# Reviewing nanobody variants against a Rhodohalobacter DUF433 domain-containing protein

Target sequence: MAPGNNPIEKRKDVLGGTPVFKSTRVPVSTFFEYLELGHTINDFLNDFPTVSREQAIQVLEKFKDQLLQPQ

Starting nanobody, numbered sequentially along the chain: QVQLVESGGGSVQPGESLRLSCQASGRTSSINVMAWYRQAPGKQRELVARIIGSRLTEYGDSAWGRFTISRDNTRNTVYLQMTSLNVEDTAVYYCNGDNPYGPADEPPVDYWGRGTQVTVSS

Predicted structure:
């Protein structure tokens, strides 16, 4: 993922600094809650249209890449 | 610029059921949290149920597993199915719509309906 294309941001004036999808107030945790309950990415995107499919996928890829990095 | 209209209130006997409806109109596409609150005479308004998006539900203590919130496919109507009603459920029930999870450059604004009376008496 390119450095200038981070799908997550933290701003003190947005939900107390909770990690959100960039340019939204949608918590990244809400996305994972949908998935944990067995709902689809499309279900989430339909309910939170300020989040793009690209952003949702980038969040998943970010954590995958972190797990696959040599440490 | 969102209007919320509650319906379905009325008088029932203990143990009976009611289904409340709240229809949203206007610029509703940004409302991603809907809720039911109630206020009994002499008491503070309290949360009954909340639905986030169309899938995540939260319930206040007063619901005791007896109430179910849901939202229709168009996202313009939210329901509260109330069962096993008792006299303590007598209150005005208010619909609330909110946009806490909207675009970062839009301030959140919440909306309230005028309320619908639910009366439970024997």
């Amino acid at each position: 993922m390119a450095p200038g294309n981070n799908p997550i941001e933290k701003r003190k004036d947005v939900l107390g600094g909770t990690p959100v999808f960039k340019s939204t107030r949608v918590p990244v945790s809400t996305f994972f809650e949908y998935l944990e309950l067995g709902h689809t990415i499309n279900d989430f995107l339909n309910d939170f249209p300020t989040v793009s499919r690209e952003q949702a996928i980038q969040v998943l890829e970010k954590f995958k890449d972190q797990l696959l990095q040599p440490q | 610029q969102v209007q919320l209209v509650e319906s379905g209130g009325g008088s029932v006997q203990p143990g009976e059921s009611l289904r409340l409806s709240c229809q949203a109109s206007g610029r509703t596409s940004s409302i991603n949290v809907m809720a039911w609150y109630r206020q009994a005479p002499g008491k503070q308004r309290e949360l009954v149920a909340r639905i986030i998006g169309s899938r995540l539900t939260e319930y206040g203590d007063s619901a005791w597993g007896r109430f179910t919130i849901s939202r229709d496919n168009t996202r313009n109507t939210v329901y509260l199915q109330m069962t096993s009603l008792n006299v303590e459920d007598t209150a005005v029930y208010y619909c609330n719509g909110d946009n806490p999870y909207g675009p970062a450059d839009e301030p959140p604004v919440d909306y309230w309906g005028r309320g619908t009376q639910v009366t439970v008496s024997s």

All structures and binding outcomes here are computed, and none has been checked by experiment.

## Variant 1

With phenylalanine in place of Arg55, in CDR2, the nanobody is predicted to be a far stronger binder than the starting design. The start has no reliable docked position, whereas Phe55 settles against the target's Tyr34, His39 and Asp43. A flat, uncharged ring plausibly suits the tyrosine and histidine better than a flexible, charged chain. The edit is carried forward.

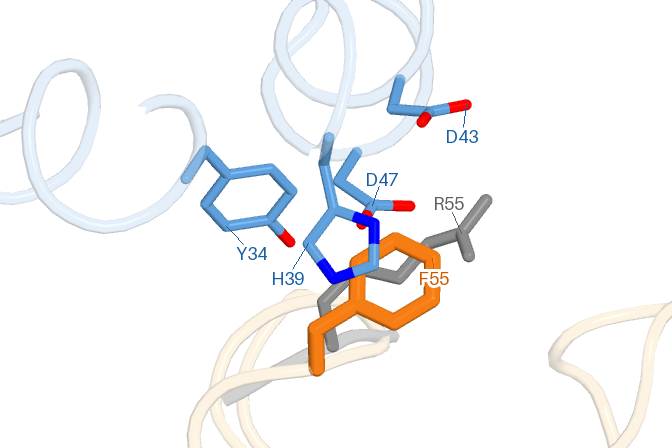
Phenylalanine in place of Arg55 near Tyr34, His39, Asp43 and Asp47, with the old side chain gray, the new one orange and target residues blue. In every panel, a dashed line is a polar contact in that particular model; the text follows the consensus of the predictions, so the two can differ.

## Variant 2

With asparagine in place of Ala104 and leucine in place of Pro108, both in CDR3, the binder likely ranks above the best design so far. Asn104 hydrogen-bonds to the target's Ser23 backbone and touches Thr24, much as alanine does, while Leu108 takes over proline's contact with target Arg25.

The binder's Leu56 gains contact with target Thr30, but its Arg75 loses a salt bridge to Asp47 and its Gly102 a backbone bond to Arg25. These mixed changes single out neither edit, and both are kept.

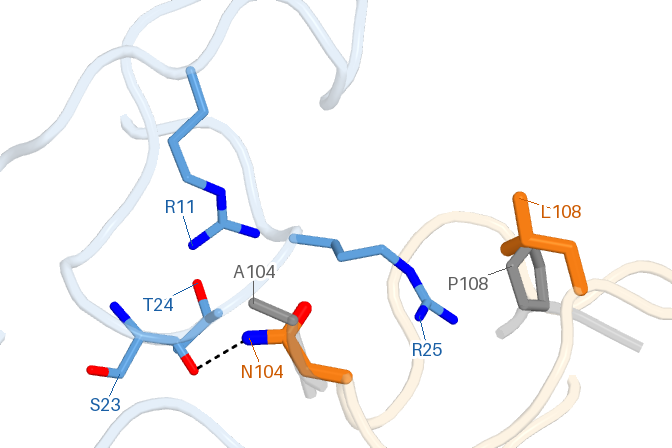
Asparagine in place of Ala104 and leucine in place of Pro108, with target Arg11, Ser23, Thr24 and Arg25.

## Variant 3

Leucine in place of Phe55, together with leucine in place of Pro103, is predicted to reduce binding sharply. The nanobody no longer docks convincingly. Previously Phe55 meets the target's Tyr34, His39 and Asp43, while Pro103 touches Thr50 and bonds through its backbone to Arg25. Losing the ring or the proline's rigidity could be responsible, and neither edit is kept.

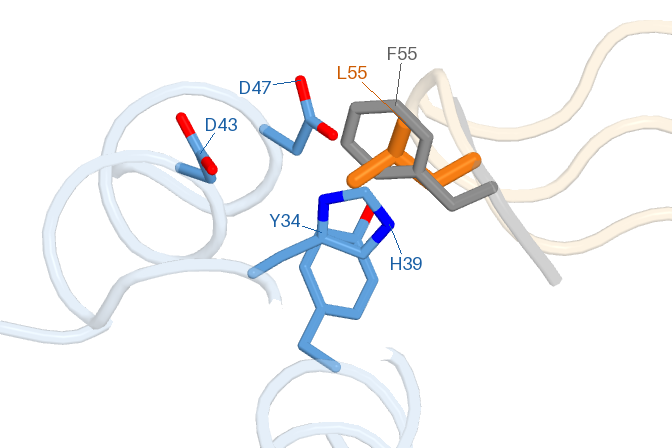
Leucine in place of Phe55, with target Tyr34, His39, Asp43 and Asp47.

## Variant 4

Put simply, threonine in place of Ser54 should leave the binder sticking about as tightly as the best design so far. Both CDR2 residues bond through the backbone to the target's Tyr34 and Asp47, and both make a further hydrogen bond to Asp47, presumably through their shared hydroxyl. The binder's Asn32 loses touch with target Phe48 at no evident cost. Serine stays.

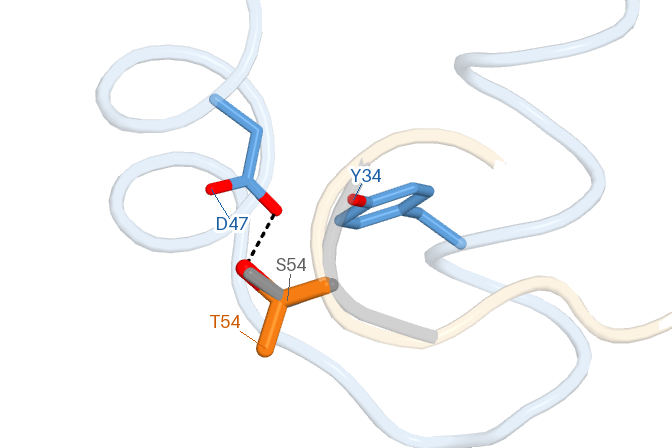
Threonine in place of Ser54, with target Tyr34 and Asp47.

## Variant 5

Taken together, leucine in place of Pro100 and alanine in place of Asn104 appear to favor binding in the prediction. Leu100 keeps the backbone bond to the target's Arg25 and adds a hydrophobic contact with Leu15, which the binder's Tyr101 gives up. Ala104 restores the original residue, fitting against target Ser23 and Thr24 and bonding backbone to backbone with Ser23. The binder's Gly102 also regains its bond to Arg25.

Either the leucine contact or the recovered backbone pairing could explain the gain. Both edits are carried forward, joining Phe55 and Leu108.

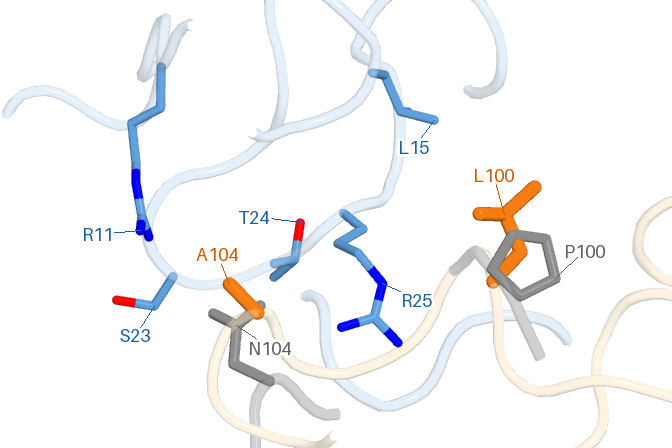
Alanine in place of Asn104 and leucine in place of Pro100, with target Arg11, Leu15, Ser23, Thr24 and Arg25.

## Variant 6

Asparagine in place of Ser29, with isoleucine in place of Leu100, is predicted to leave binding essentially unchanged. In CDR1, Ser29 has no lasting contact, and asparagine only grazes the target's Pro49. Ile100 preserves the contact with target Leu15 and the backbone bond to Arg25, and the binder's Tyr101 reaches Leu15 again. Either branched hydrophobic residue seems to serve at 100. Neither edit is adopted.

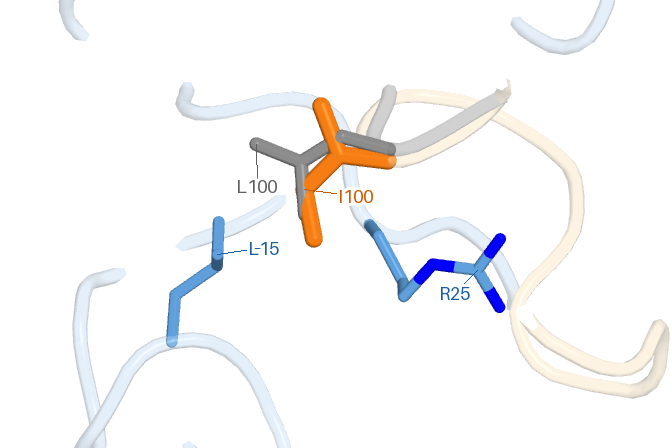
Isoleucine in place of Leu100, with target Leu15 and Arg25.

## Variant 7

The variant with tyrosine in place of Phe55 and proline in place of Leu56 is a far weaker predicted binder than the best design so far. Tyr55 still meets the target's Tyr34 and His39, trading Asp43 for Leu37. Pro56 loses all of leucine's contacts with the target helix at Thr30, Glu33 and Tyr34, and may also distort CDR2. That makes proline the likelier cause, though tyrosine is not cleared. Both are dropped.

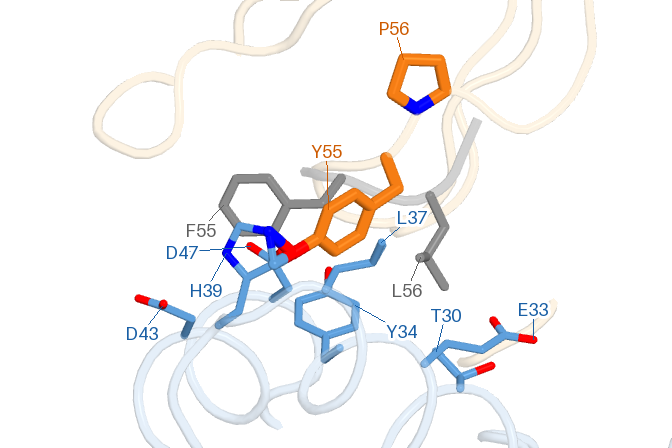
Tyrosine in place of Phe55 and proline in place of Leu56, with target Thr30, Glu33, Tyr34, Leu37, His39 and Asp43.

## Variant 8

With threonine in place of Ser54, now in the design carrying Leu100, the binder likely ranks alongside the best design so far. The hydrogen bonds to the target's Tyr34 and Asp47 again survive. The extra methyl group seems to fit without contributing anything, and serine is retained.

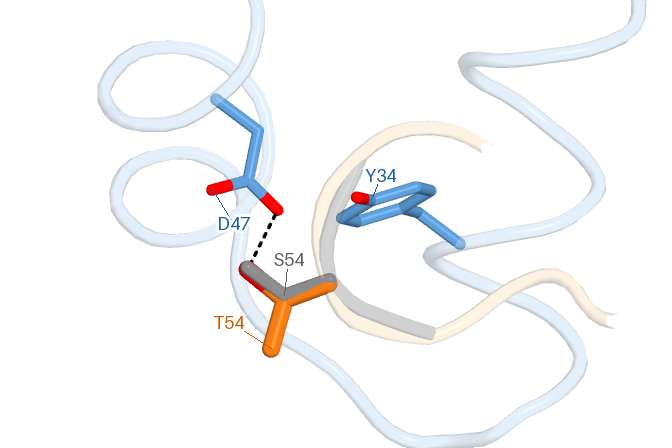
Threonine in place of Ser54, beside target Tyr34 and Asp47.

## Variant 9

Glutamate in place of Tyr101, in CDR3, reduces predicted binding. Tyrosine lies against the target's Pro27 and Phe48. Glutamate keeps Pro27 and gains a hydrogen bond to Thr30 but leaves Phe48, and the binder's Phe55 loses contact with target Asp43. One new hydrogen bond probably cannot repay the loss of an aromatic ring and the cost of putting charge on a nonpolar patch. Tyrosine stays.

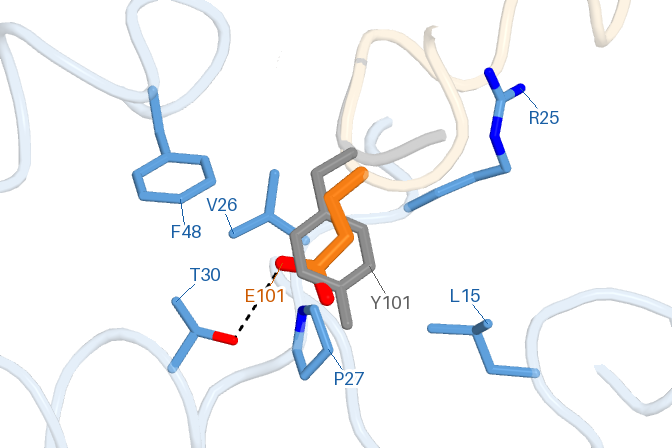
Glutamate in place of Tyr101, with target Val26, Pro27, Thr30 and Phe48.

## Variant 10

Serine in place of Tyr101, plus leucine in place of Ala104, should make the binder stick less tightly. Ser101 touches the target's Phe48 but no longer Pro27. Leu104 stays against target Ser23 and Thr24, while its backbone bond moves from Ser23 to Arg25, and the binder's Gly102 loses its own bond to Arg25.

New contacts from binder Asn32 to target Asp47, and from binder Leu56 to target Leu37, apparently do not compensate. The smaller residue at 101 or the disturbed backbone pairing could be responsible, and both edits are discarded.

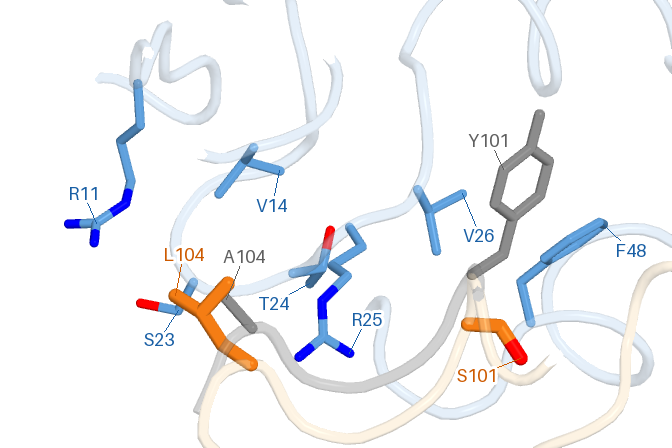
Serine in place of Tyr101 and leucine in place of Ala104, with target Ser23, Thr24, Arg25, Val26 and Phe48.

## Variant 11

Alanine in place of Asn99 and lysine in place of Leu108 together appear to disfavor binding in the model. The contacts do not explain it: position 99 keeps its backbone bond to the target's Arg25, position 108 still touches that arginine, and the binder's Asn32 gains a bond to the target's Asp47 backbone. Lysine may be repelled by the arginine's positive charge, or Asn99 may help shape CDR3. Neither edit is kept.

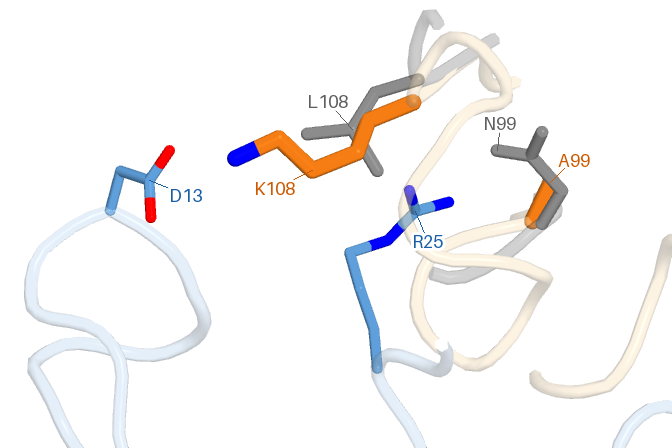
Lysine in place of Leu108 and alanine in place of Asn99, with target Asp13 and Arg25.

## Variant 12

Asparagine in place of Ser54, with lysine in place of Leu56, is predicted to weaken binding. Asn54 keeps the backbone bonds to the target's Tyr34 and Asp47 but loses serine's additional bond to Asp47. Lys56 forms a salt bridge with target Glu33 and a hydrogen bond to Thr30, giving up leucine's contact with Tyr34. The new polar pairings seem to be worth less than what the two edits remove, so both are dropped.

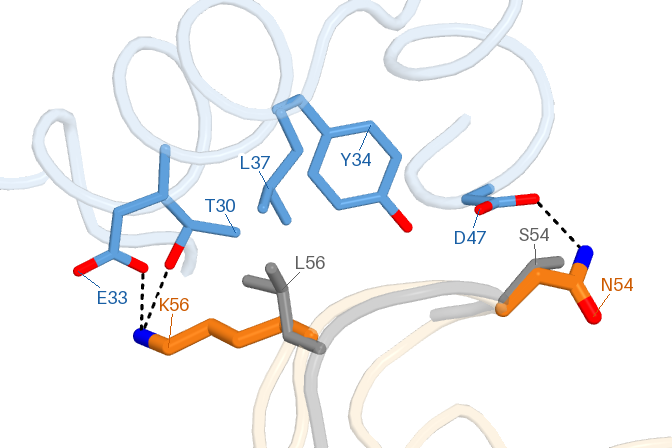
Lysine in place of Leu56 and asparagine in place of Ser54, with target Thr30, Glu33, Tyr34 and Asp47.

## Variant 13

With phenylalanine in place of Asn32 and leucine in place of Phe55, the variant is a much weaker predicted binder than the best design so far. Phe32, in CDR1, keeps contact with the target's Phe48 and adds Pro49. Leu55 reaches target Tyr34 and His39 but not Asp43, and the neighboring Ser54 loses its backbone bond to Tyr34.

Both variants containing Leu55 fare very poorly, suggesting that hydrophobicity alone cannot replace the ring, although each includes a second edit. Asn32 and Phe55 remain.

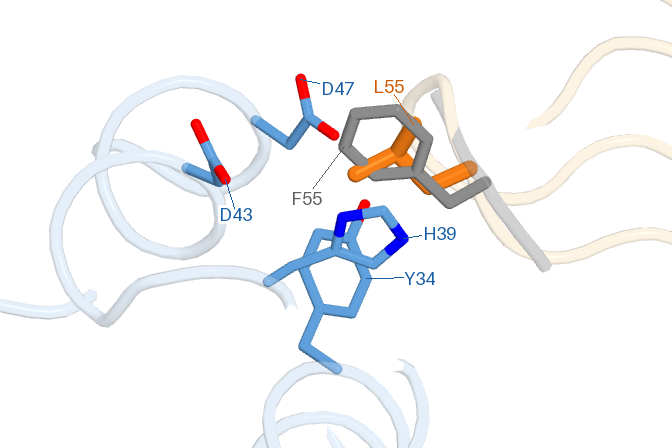
Leucine in place of Phe55, beside target Tyr34, His39, Asp43 and Asp47.

## Variant 14

With histidine in place of Tyr101 and leucine in place of Gly102, the binder likely ranks far below the best design so far. The contacts give little warning. His101 keeps the target's Pro27 and Phe48 and adds Val26, while Leu102 retains the backbone pairing with Arg25. Histidine's greater polarity may matter, or leucine may strain a loop that needs glycine's flexibility. Neither is carried forward.

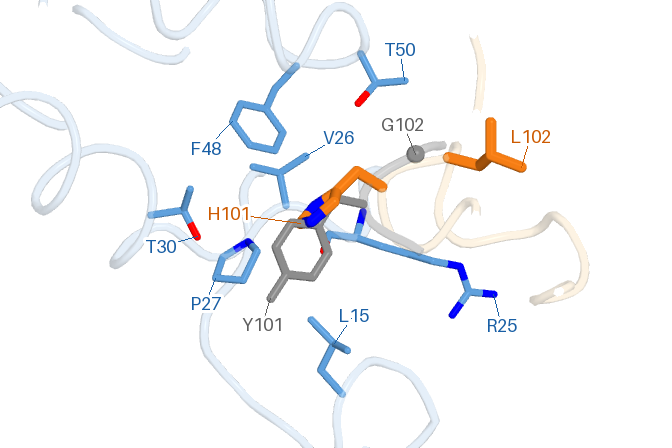
Histidine in place of Tyr101 and leucine in place of Gly102, with target Arg25, Val26, Pro27, Phe48 and Thr50.

## Variant 15

On its own, lysine in place of Gly102 greatly reduces predicted binding. Glycine's backbone bond to the target's Arg25 disappears, and lysine only brushes Arg25 and Thr50. The binder's Ala104 also separates from target Ser23, and its Asn32 from Phe48. Charge repulsion may contribute, but the similar result with uncharged leucine suggests that this position has little tolerance for a large side chain. Glycine stays.

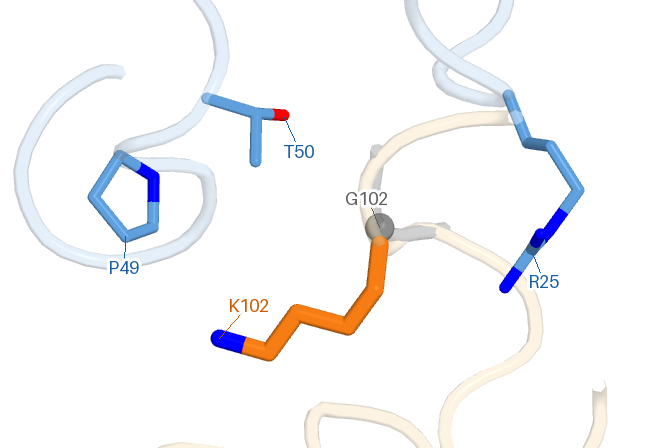
Lysine in place of Gly102, with target Arg25, Pro49 and Thr50.

## Variant 16

Arginine in place of Asn32, together with tyrosine in place of Leu56, is expected to loosen the binder's hold. Arg32 keeps the target's Phe48, adds Asp47 and Pro49, and bonds to the Asp47 backbone. Tyr56, however, touches only Glu33, losing Thr30 and Tyr34.

CDR3 shifts too: Gly102 and Ala104 lose their backbone pairings with target Arg25 and Ser23, although Ala104 now bonds to Arg25 and Tyr101 reaches Leu15. A poorer fit along the target helix is plausible but not isolated. Both edits are set aside.

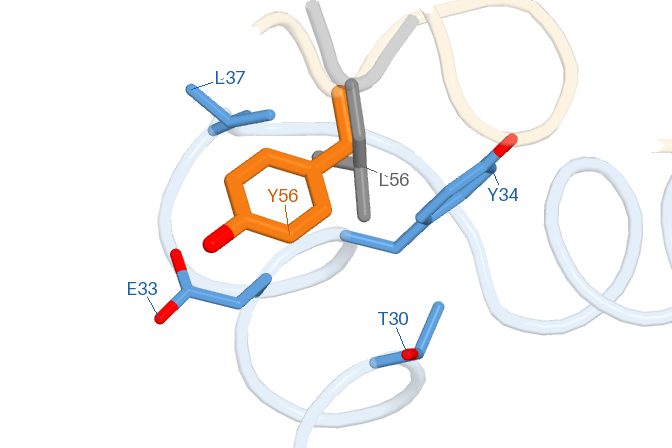
Tyrosine in place of Leu56, with target Thr30, Glu33, Tyr34 and Leu37.

## Variant 17

Aspartate in place of Glu106 and aspartate in place of Pro107 together appear neutral for predicted binding. Position 106 bonds to the target's Arg25 through its backbone either way. Asp107 just grazes that arginine, where proline has no steady contact, and the binder's Ala104 gains a backbone bond to it. Neither aspartate forms a salt bridge, which may be why the extra negative charge brings nothing. The edits are not adopted.

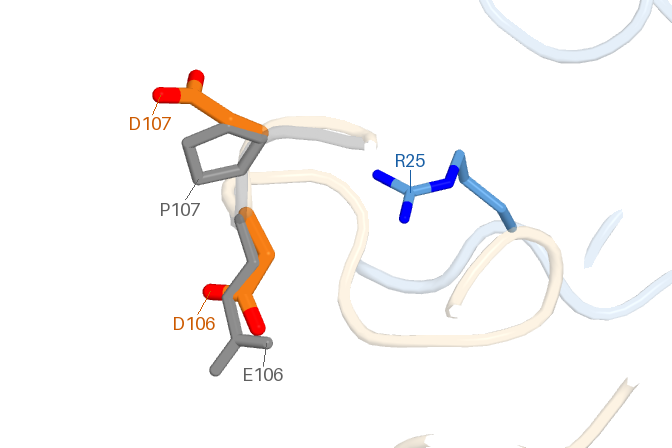
Aspartate in place of both Glu106 and Pro107, with target Arg25.

## Variant 18

Arginine in place of Pro103 is predicted to leave binding about the same. Like proline, it bonds through its backbone to the target's Arg25 and rests against Thr50. Proline's rigidity therefore seems dispensable, which points further toward Leu55 as the problem in variant 3, without proving it. Proline is retained.

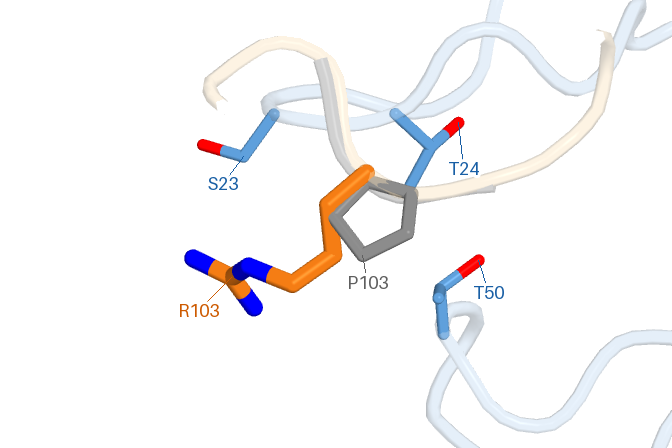
Arginine in place of Pro103, with target Ser23, Thr24 and Thr50.

## Variant 19

With glycine in place of Leu56 and phenylalanine in place of Tyr101, the variant is a weaker predicted binder than the best design so far. Gly56 gives up the target's Thr30, Glu33 and Tyr34. Phe101 keeps Pro27 and Phe48 and adds Leu15 and Val26. The missing leucine is the more plausible cause, leaving phenylalanine's own effect unresolved. Neither edit is kept.

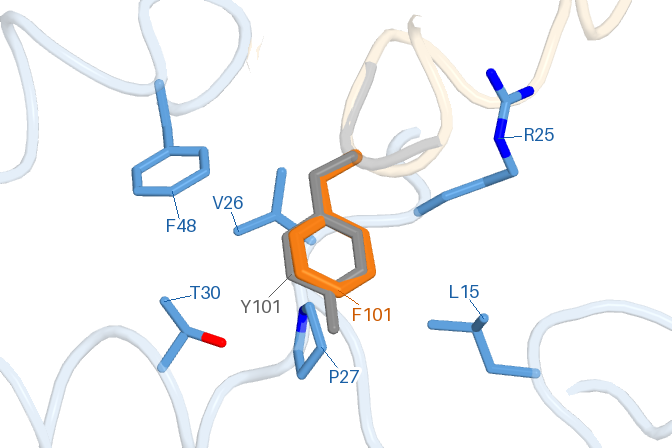
Phenylalanine in place of Tyr101, with target Leu15, Val26, Pro27, Thr30 and Phe48.

## The resulting design and what the target favors

The best design overall is variant 5, with phenylalanine in place of Arg55, leucine in place of Pro100 and leucine in place of Pro108. It is predicted to bind far better than the start, with moderate confidence in the modelled interface.

Final sequence: QVQLVESGGGSVQPGESLRLSCQASGRTSSINVMAWYRQAPGKQRELVARIIGSFLTEYGDSAWGRFTISRDNTRNTVYLQMTSLNVEDTAVYYCNGDNLYGPADEPLVDYWGRGTQVTVSS

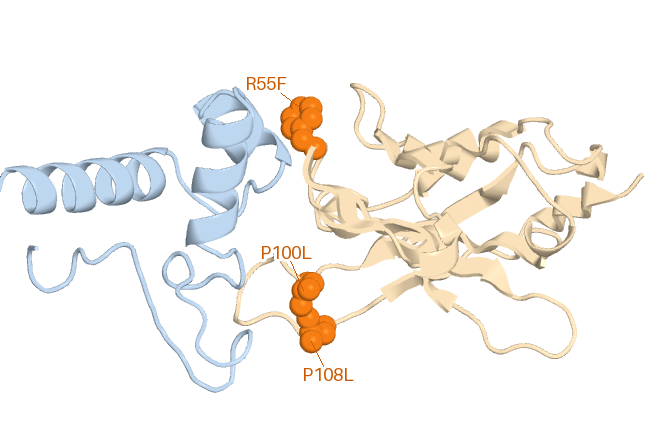
The whole final complex, with the target pale blue, the binder pale orange and the side chains that differ from the start shown as orange spheres.

In CDR2, the predictions favor phenylalanine at 55 against the target's Tyr34, His39 and Asp43, the only gain traced to a single edit. They favor a small hydroxyl residue at 54 for target Asp47, which also forms a salt bridge with framework Arg75. Leucine at 56 suits the target helix: every replacement does worse, though always alongside another edit.

In CDR3, they favor a loop that offers its backbone to target Arg25, through positions 99, 100, 102, 103 and 106, and to Ser23 through Ala104. That loop does best with glycine at 102, leucine or isoleucine at 100 for target Leu15, and leucine at 108 beside Arg25. Tyr101 covers target Pro27 and Phe48, with binder Asn32 and Ile52 also meeting Phe48. Positions 29, 103, 106 and 107 look more tolerant.

The predictions argue against large side chains at 102, small or charged ones at 101 and, less directly, losing the ring at 55 or placing lysine at 108. Here, new polar contacts do not make up for lost nonpolar contact or disrupted backbone pairing.